# Designing a minibinder against a DUF35 protein

A tryptophan offers its broad aromatic ring from a β-strand of our target, a DUF35 domain-containing protein from the Terrabacteria group. Valines and leucines on neighbouring strands extend this hydrophobic surface, where a 64-residue helical minibinder is modelled to sit. All structures and outcomes here are computer predictions, not measurements.

Target: MTFPAVRDETSAPYFEALREGRLILRSCTRCGHVCRPDTLSCSSCHSDEITWVGSTGDGVVVSAVVDHASAPEPTVLALVELREGPWFASRILDVATASDVPVSTPVRLRITEFADGEAIPTFVLAT

Starting binder: MSKFEMVMQFAQFAIDNKSPEEDLKKVIKLLKKILKKSNLSKEEKKEIKGMILKKKELIKEMEQ

Backbone model:
């Protein structure tokens, strides 16, 4: 699952940050839990007292598979757990197979920009 | 979107993309981990167990 590619009023700050090279997340001011950017109420305590916070972009692989349908060559799709806690479904760049990114492999954010669409978070090996 | 929902979409992608046996086995490991560690509803547990079974059946067919 990917974050919506087309911005609206609620998602505009998230995509603006991506264009600036930053990943931002939702944080609950009531309990401190860090949630995905599309969160409207805290996933832990259900408070609507949420704000934007920055992410370091550091994470680890939870699981990965090869997308054999992607062109021009197969790419790796992974679930990534950010240091802050939230998961992202994202491409791991510059690797050929899921065996290149076993569970717990450290990865680091690299934002991918497009001429005709919103930037998206993608990741590379953290070495 | 919840971690459960992300896992289910990720697992469904692996089926739709006809992932190789080794990837399916890794996805089964993930599904079993979520089943053990998460506070899931009865319906959510049923969905995960169904997804695991579907992947095991696919692997069995590949080994024939």
């Amino acid at each position: 699952m990917t974050f919506p590619a087309v911005r609206d009023e609620t998602s505009a700050p998230y995509f603006e940050a991506l264009r600036e090279g930053r990943l931002i997340l939702r944080s609950c001011t009531r309990c401190g839990h860090v949630c995905r950017p599309d969160t409207l109420s805290c996933s832990s305590c259900h408070s609507d007292e949420i704000t934007w916070v920055g992410s370091t972009g550091d994470g680890v692989v939870v699981s990965a598979v090869v997308d054999h349908a992607s062109a021009p060559e197969p790419t790796v799709l992974a679930l990534v757990e950010l240091r802050e806690g939230p998961w992202f479904a994202s491409r791991i760049l510059d690797v050929a197979t899921a065996s290149d990114v076993p569970v717990s492999t450290p990865v680091r954010l690299r934002i991918t920009e497009f001429a005709d669409g919103e930037a998206i978070p993608t990741f590379v090996l953290a070495t | 979107m919840s971690k459960f929902e992300m896992v289910m979409q990720f697992a469904q992608f692996a089926i739709d993309n006809k992932s190789p046996e080794e990837d399916l086995k890794k996805v089964i490991k993930l599904l079993k981990k979520i089943l053990k560690k998460s506070n899931l509803s009865k319906e959510e547990k049923k969905e995960i167990k169904g997804m695991i079974l579907k992947k095991k059946e696919l692997i069995k067919e590949m080994e024939q």

On the binder's first helix, Lys3, Met6 and Val7 gather around the target's Trp87, while Phe10 and Phe13 lie across the strands. Each variant is made from the best design so far, the incumbent, and compared with it. Mutations are always in the binder.

## The first helix over the strands

The first variant changes phenylalanine 10 to asparagine. The ring rests against target Ser63, Ala64, Val65, Leu77, Ala78 and Leu79. The mutation is predicted to destabilize the complex greatly, and no reliable pose emerges. A small polar amide probably cannot replace the ring on this mostly hydrophobic patch.

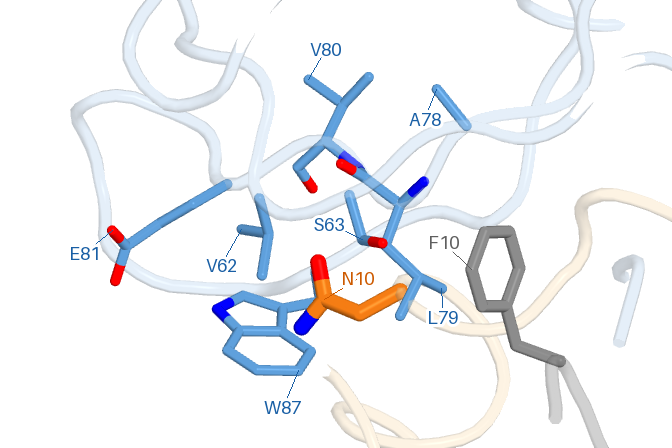
Phenylalanine 10 (gray) to asparagine (orange), overlaid on the incumbent's pose, with target residues including Ser63, Leu79 and Trp87 in blue. Only one of the repeated predictions is pictured each time, with dashes for its possible hydrogen bonds; the description keeps to bonds found in a majority of the models.

Next comes asparagine 17 to glycine, removing a side chain that touches target Asp67 and hydrogen-bonds to the Val66 backbone. This variant is predicted to bind better and becomes the incumbent. Gly17 makes a backbone-to-backbone hydrogen bond with target His68. Binder Ser19 now bonds to the Val66 backbone, and binder Ala14 replaces Phe13 against target Val65. Glycine's flexibility may let the helix end settle differently.

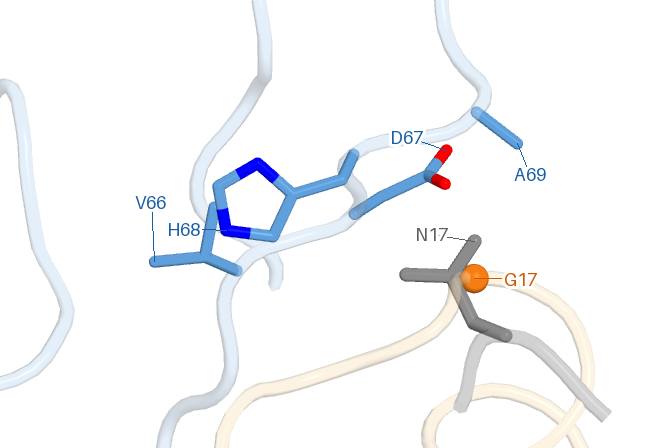
Asparagine 17 to glycine, beside target Val66, Asp67 and His68.

One variant combines phenylalanine 10 to isoleucine, on the hydrophobic patch, with lysine 18 to asparagine, at a loop residue that grazes target His68. It is a much poorer predicted binder and cannot be placed reliably. Losing the ring is a plausible cause, but the two effects cannot be separated.

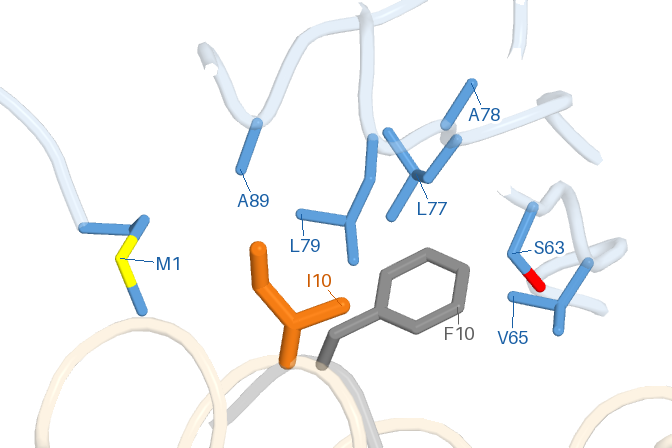
Phenylalanine 10 to isoleucine, overlaid near target Val65, Leu77 and Leu79.

Phenylalanine 13 to arginine replaces a ring lying against target Asp67 and Leu77. This is predicted to be strongly deleterious, leaving the pose uncertain. In this incumbent, the surroundings may not accommodate a long, charged side chain.

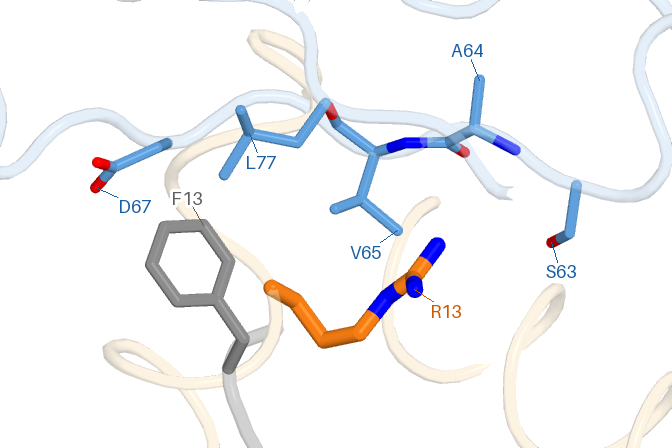
Phenylalanine 13 to arginine, overlaid near target Val65, Asp67 and Leu77.

## The rim and beyond

Lysine 56 to glutamate reverses a charge on the third helix, at a position with no lasting target contact. The mutation is predicted to be neutral and is not kept. The glutamate finds no steady partner either.

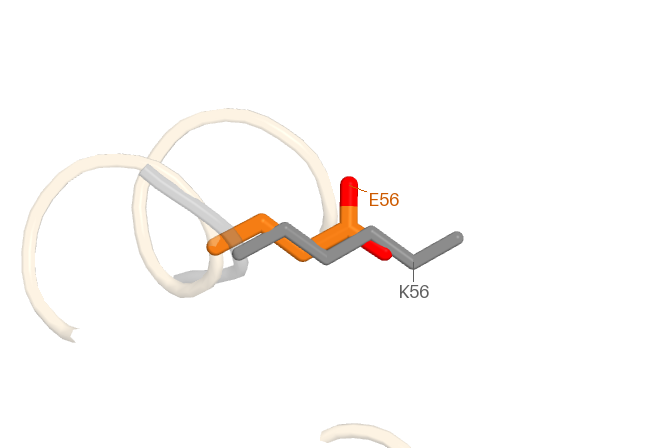
Lysine 56 to glutamate, with no target residue nearby.

Glutamate 5 to tryptophan alters a first-helix residue that also lacks a stable contact. The variant is predicted to bind far worse and has no dependable pose. The contacts do not explain why.

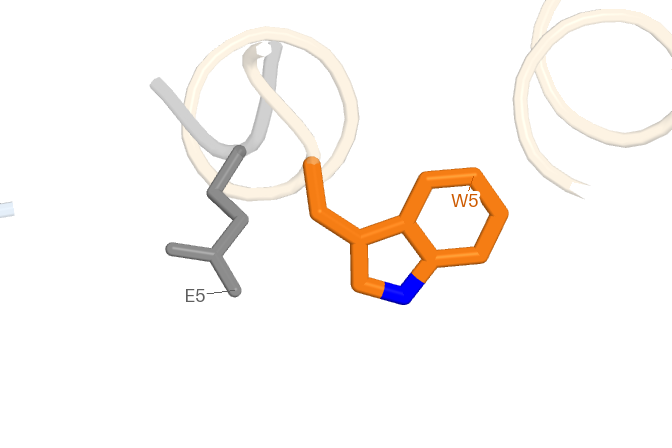
Glutamate 5 to tryptophan, overlaid with no target residue in range.

On the second helix, lysine 26 to serine shortens a side chain that brushes target Ser99. The mutation is predicted to stabilize the complex and is carried forward. Ser26 lightly touches target Ser63, while binder Phe13 loses contact with target Asp67. With so little new contact, the benefit may come from removing bulk or charge at the rim.

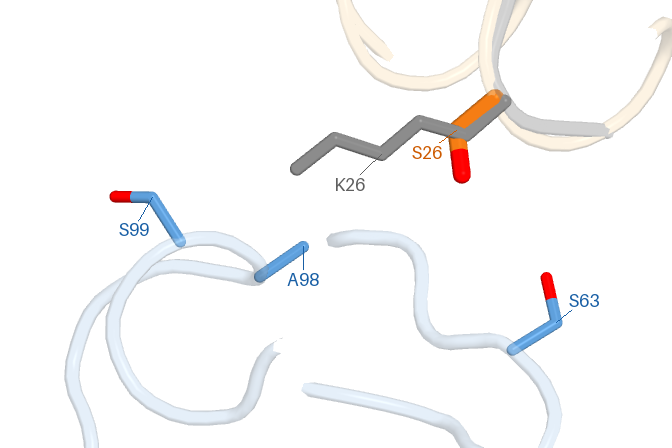
Lysine 26 to serine, with target Ser63, Ala98 and Ser99.

Glutamate 57 to glutamine removes a third-helix charge that has no regular target partner. Predicted binding is about the same, so the incumbent stays. The glutamine is similarly unengaged.

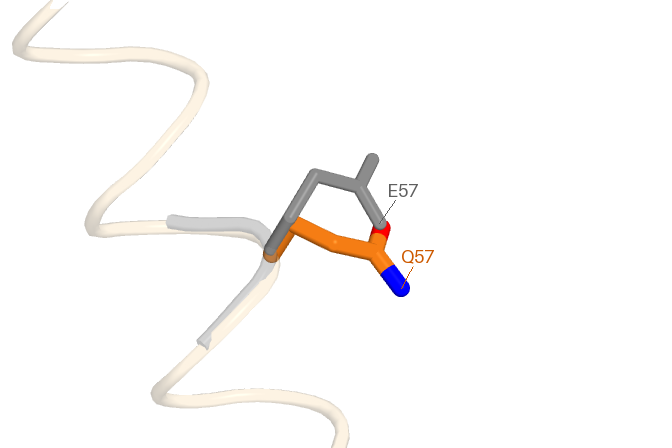
Glutamate 57 to glutamine, with no target residue close enough to show.

## Around the target's tryptophan

Lysine 3 to tyrosine swaps a side chain that lies against target Trp87. The change is predicted to be highly deleterious, even though the tyrosine keeps that contact and also reaches target Arg36 and Pro86. A rigid ring may fit less comfortably than lysine, whose flexible chain and positive charge both suit an aromatic face.

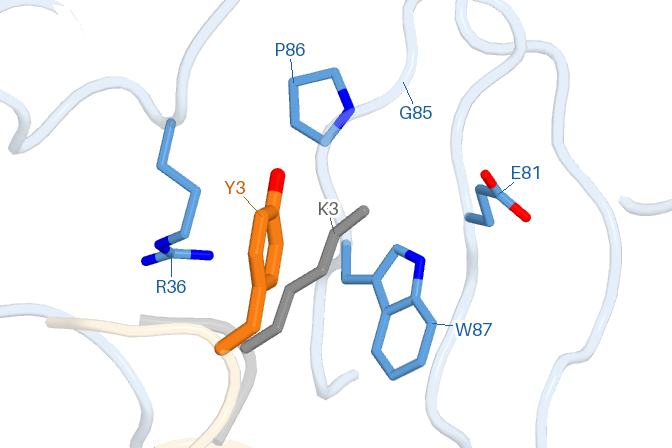
Lysine 3 to tyrosine, beside target Arg36, Pro86 and Trp87.

Valine 7 to leucine arrives together with phenylalanine 13 to arginine. The valine touches target Trp87, and the phenylalanine target Leu77. The pair is predicted to destabilize the complex severely, with no trustworthy placement. Arg13 has already fared badly alone, so this says little about leucine.

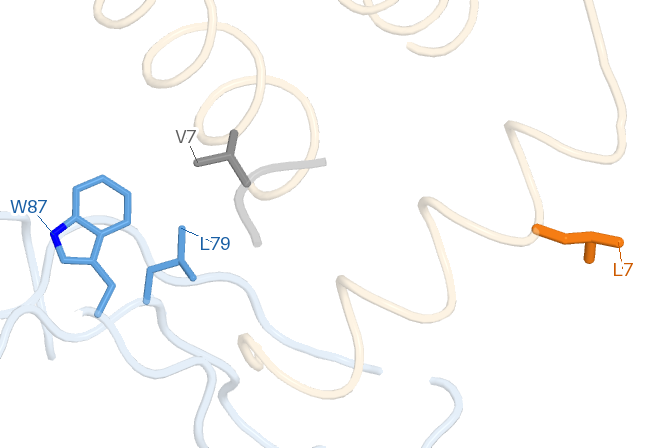
Valine 7 to leucine, overlaid near target Leu79 and Trp87.

## From the third helix to the target's Val66

Glycine 50 to asparagine adds a side chain on the third helix, where the glycine makes no sustained contact. It is predicted to be neutral and is left behind. Asn50 does not engage the target either.

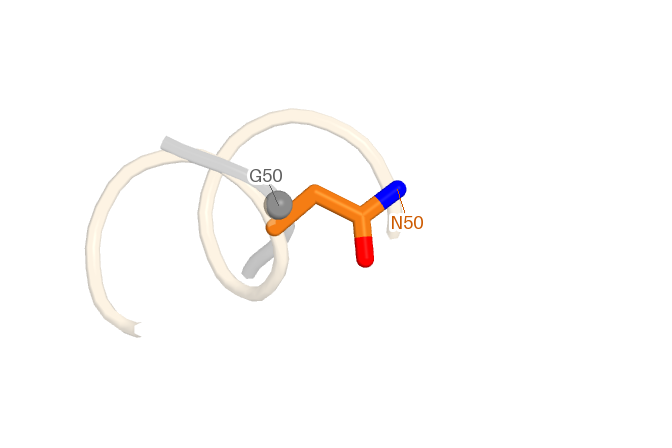
Glycine 50 to asparagine, with no target residue in view.

Aspartate 23 to isoleucine changes a second-helix residue that sits against target Val65 and hydrogen-bonds to the Val66 backbone. The result is a far poorer predicted binder with an unresolved pose. Isoleucine's side chain cannot form hydrogen bonds, so it may leave a target backbone group unsatisfied.

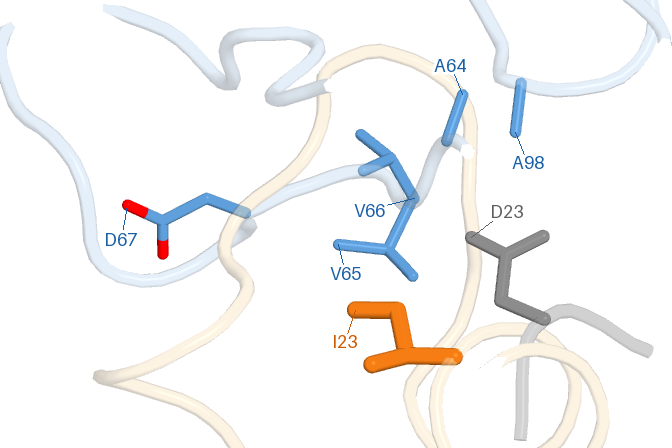
Aspartate 23 to isoleucine, overlaid near target Val65, Val66 and Ala98.

Aspartate 16 to leucine affects a first-helix residue that only skims target Ala69. This variant is predicted to bind much worse, and its placement is unreliable. So faint a contact does not account for the loss.

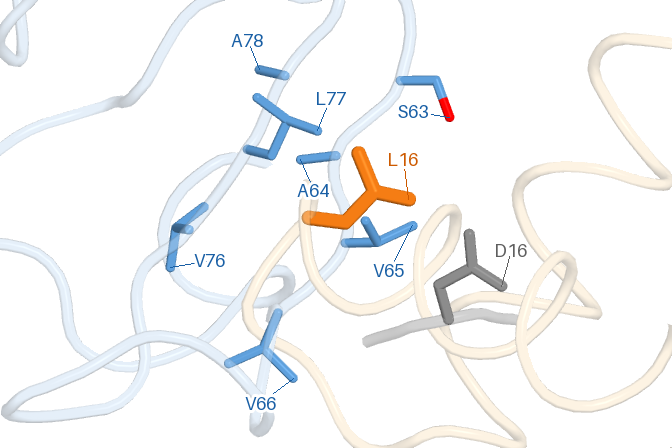
Aspartate 16 to leucine, overlaid near target Val65, Val66 and Leu77.

Another variant pairs phenylalanine 13 to arginine with serine 19 to alanine. The ring contacts target Leu77, and the loop serine hydrogen-bonds to the target's Val66 backbone. Together they are predicted to be beneficial, and both join the incumbent. Arg13 still lies against Leu77, presumably through its hydrocarbon stem, while Ala19 gives up the hydrogen bond and just grazes target Val65 and Val66.

Both earlier Arg13 variants retain Ser19, so the altered loop may help accommodate arginine. Ala19 is never tested alone, however, and the credit belongs to the pair.

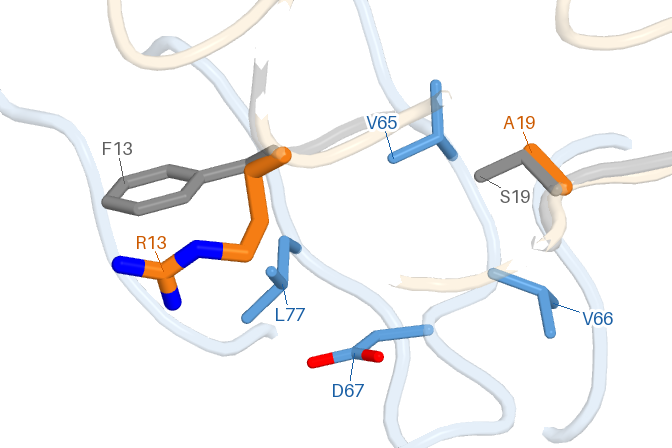
Phenylalanine 13 to arginine and serine 19 to alanine, with target Val65, Val66, Asp67 and Leu77.

Glutamate 22 to lysine flips a second-helix charge that has no consistent target contact. Predicted binding is essentially unchanged, and the incumbent stands. Lys22 does hydrogen-bond to target Ser99, but competition from water may make such a peripheral bond worth little.

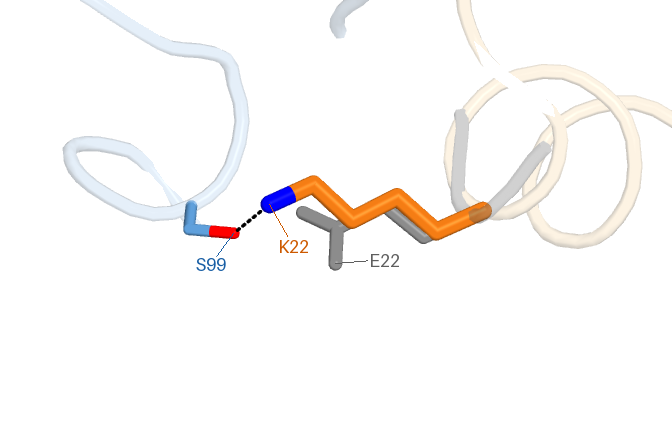
Glutamate 22 to lysine, beside target Ser99.

## The binder's N-terminus and the hydrophobic patch

Methionine 1 to glutamate is combined with alanine 19 to glutamine. The methionine's backbone hydrogen-bonds to target Asp38, and the alanine brushes target Val65 and Val66. The combination is predicted to be strongly deleterious and yields no clear pose. Repulsion from Asp38, crowding at the loop, or both could be responsible.

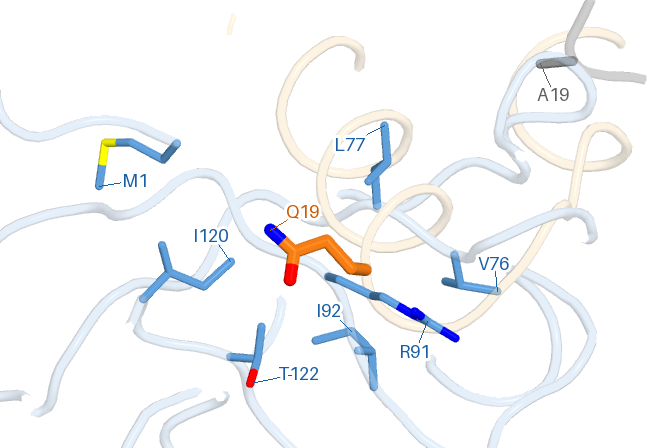
Alanine 19 to glutamine, overlaid near target Val76, Leu77 and Arg91.

Methionine 6 to asparagine replaces a side chain nestled among target Arg36, Leu79, Trp87, Phe88 and Ala89. It is predicted to destabilize the complex greatly. Asn6 hydrogen-bonds to the Trp87 backbone, the binder's Met1 backbone bonds to Arg36, and binder Leu30 settles on target Val62. These gains apparently cannot repay the lost hydrophobic packing.

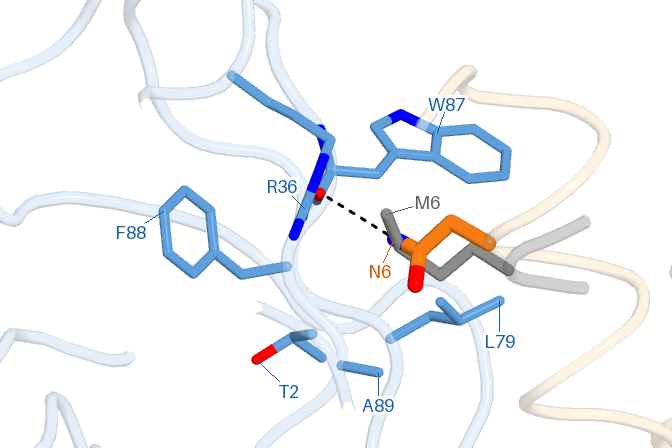
Methionine 6 to asparagine, among target Arg36, Leu79, Trp87 and Phe88.

Lysine 3 to tyrosine returns alongside leucine 30 to asparagine. The lysine rests on target Trp87, while the second-helix leucine lightly meets target Val62, Ser63 and Leu79. This is a much poorer predicted binder, without a settled pose. Tyr3 alone is damaging in an earlier incumbent, so the share due to Asn30 is unknown.

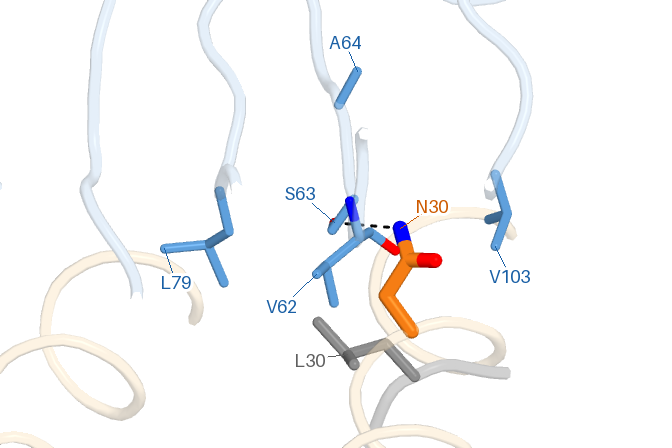
Leucine 30 to asparagine, overlaid near target Val62, Ser63 and Leu79.

## The whole interface

The best design carries asparagine 17 to glycine, lysine 26 to serine, phenylalanine 13 to arginine and serine 19 to alanine. It is predicted to bind far better than the start, with a confidently modelled interface.

Final binder: MSKFEMVMQFAQRAIDGKAPEEDLKSVIKLLKKILKKSNLSKEEKKEIKGMILKKKELIKEMEQ

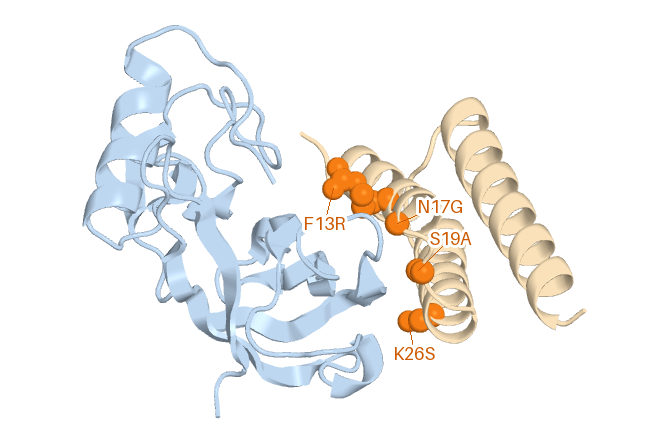
The final complex, with the target pale blue, the binder pale orange and side chains that differ from the start as orange spheres.

The predictions favor a binder that covers the target's strands with large hydrophobic side chains: methionine at position 6 and phenylalanine at 10, with Lys3 and Val7 alongside on target Trp87. Around that core, they favor hydrogen bonds involving backbone, joining binder Asp23, Gly17 and Met1 to target Val66, His68 and Asp38, respectively. Binder Ala14 and Pro20 add packing on target Val65 and Val66. A small serine suits position 26, and arginine at 13 is favored only in the company of alanine at 19.

The predictions argue against small polar residues at 6 or 10, tyrosine at 3, and bulky hydrophobic replacements for the acidic residues at 5, 16 and 23. The third-helix mutations tried make little difference, and extra contacts offer no expected gain when they cost the packing at the core.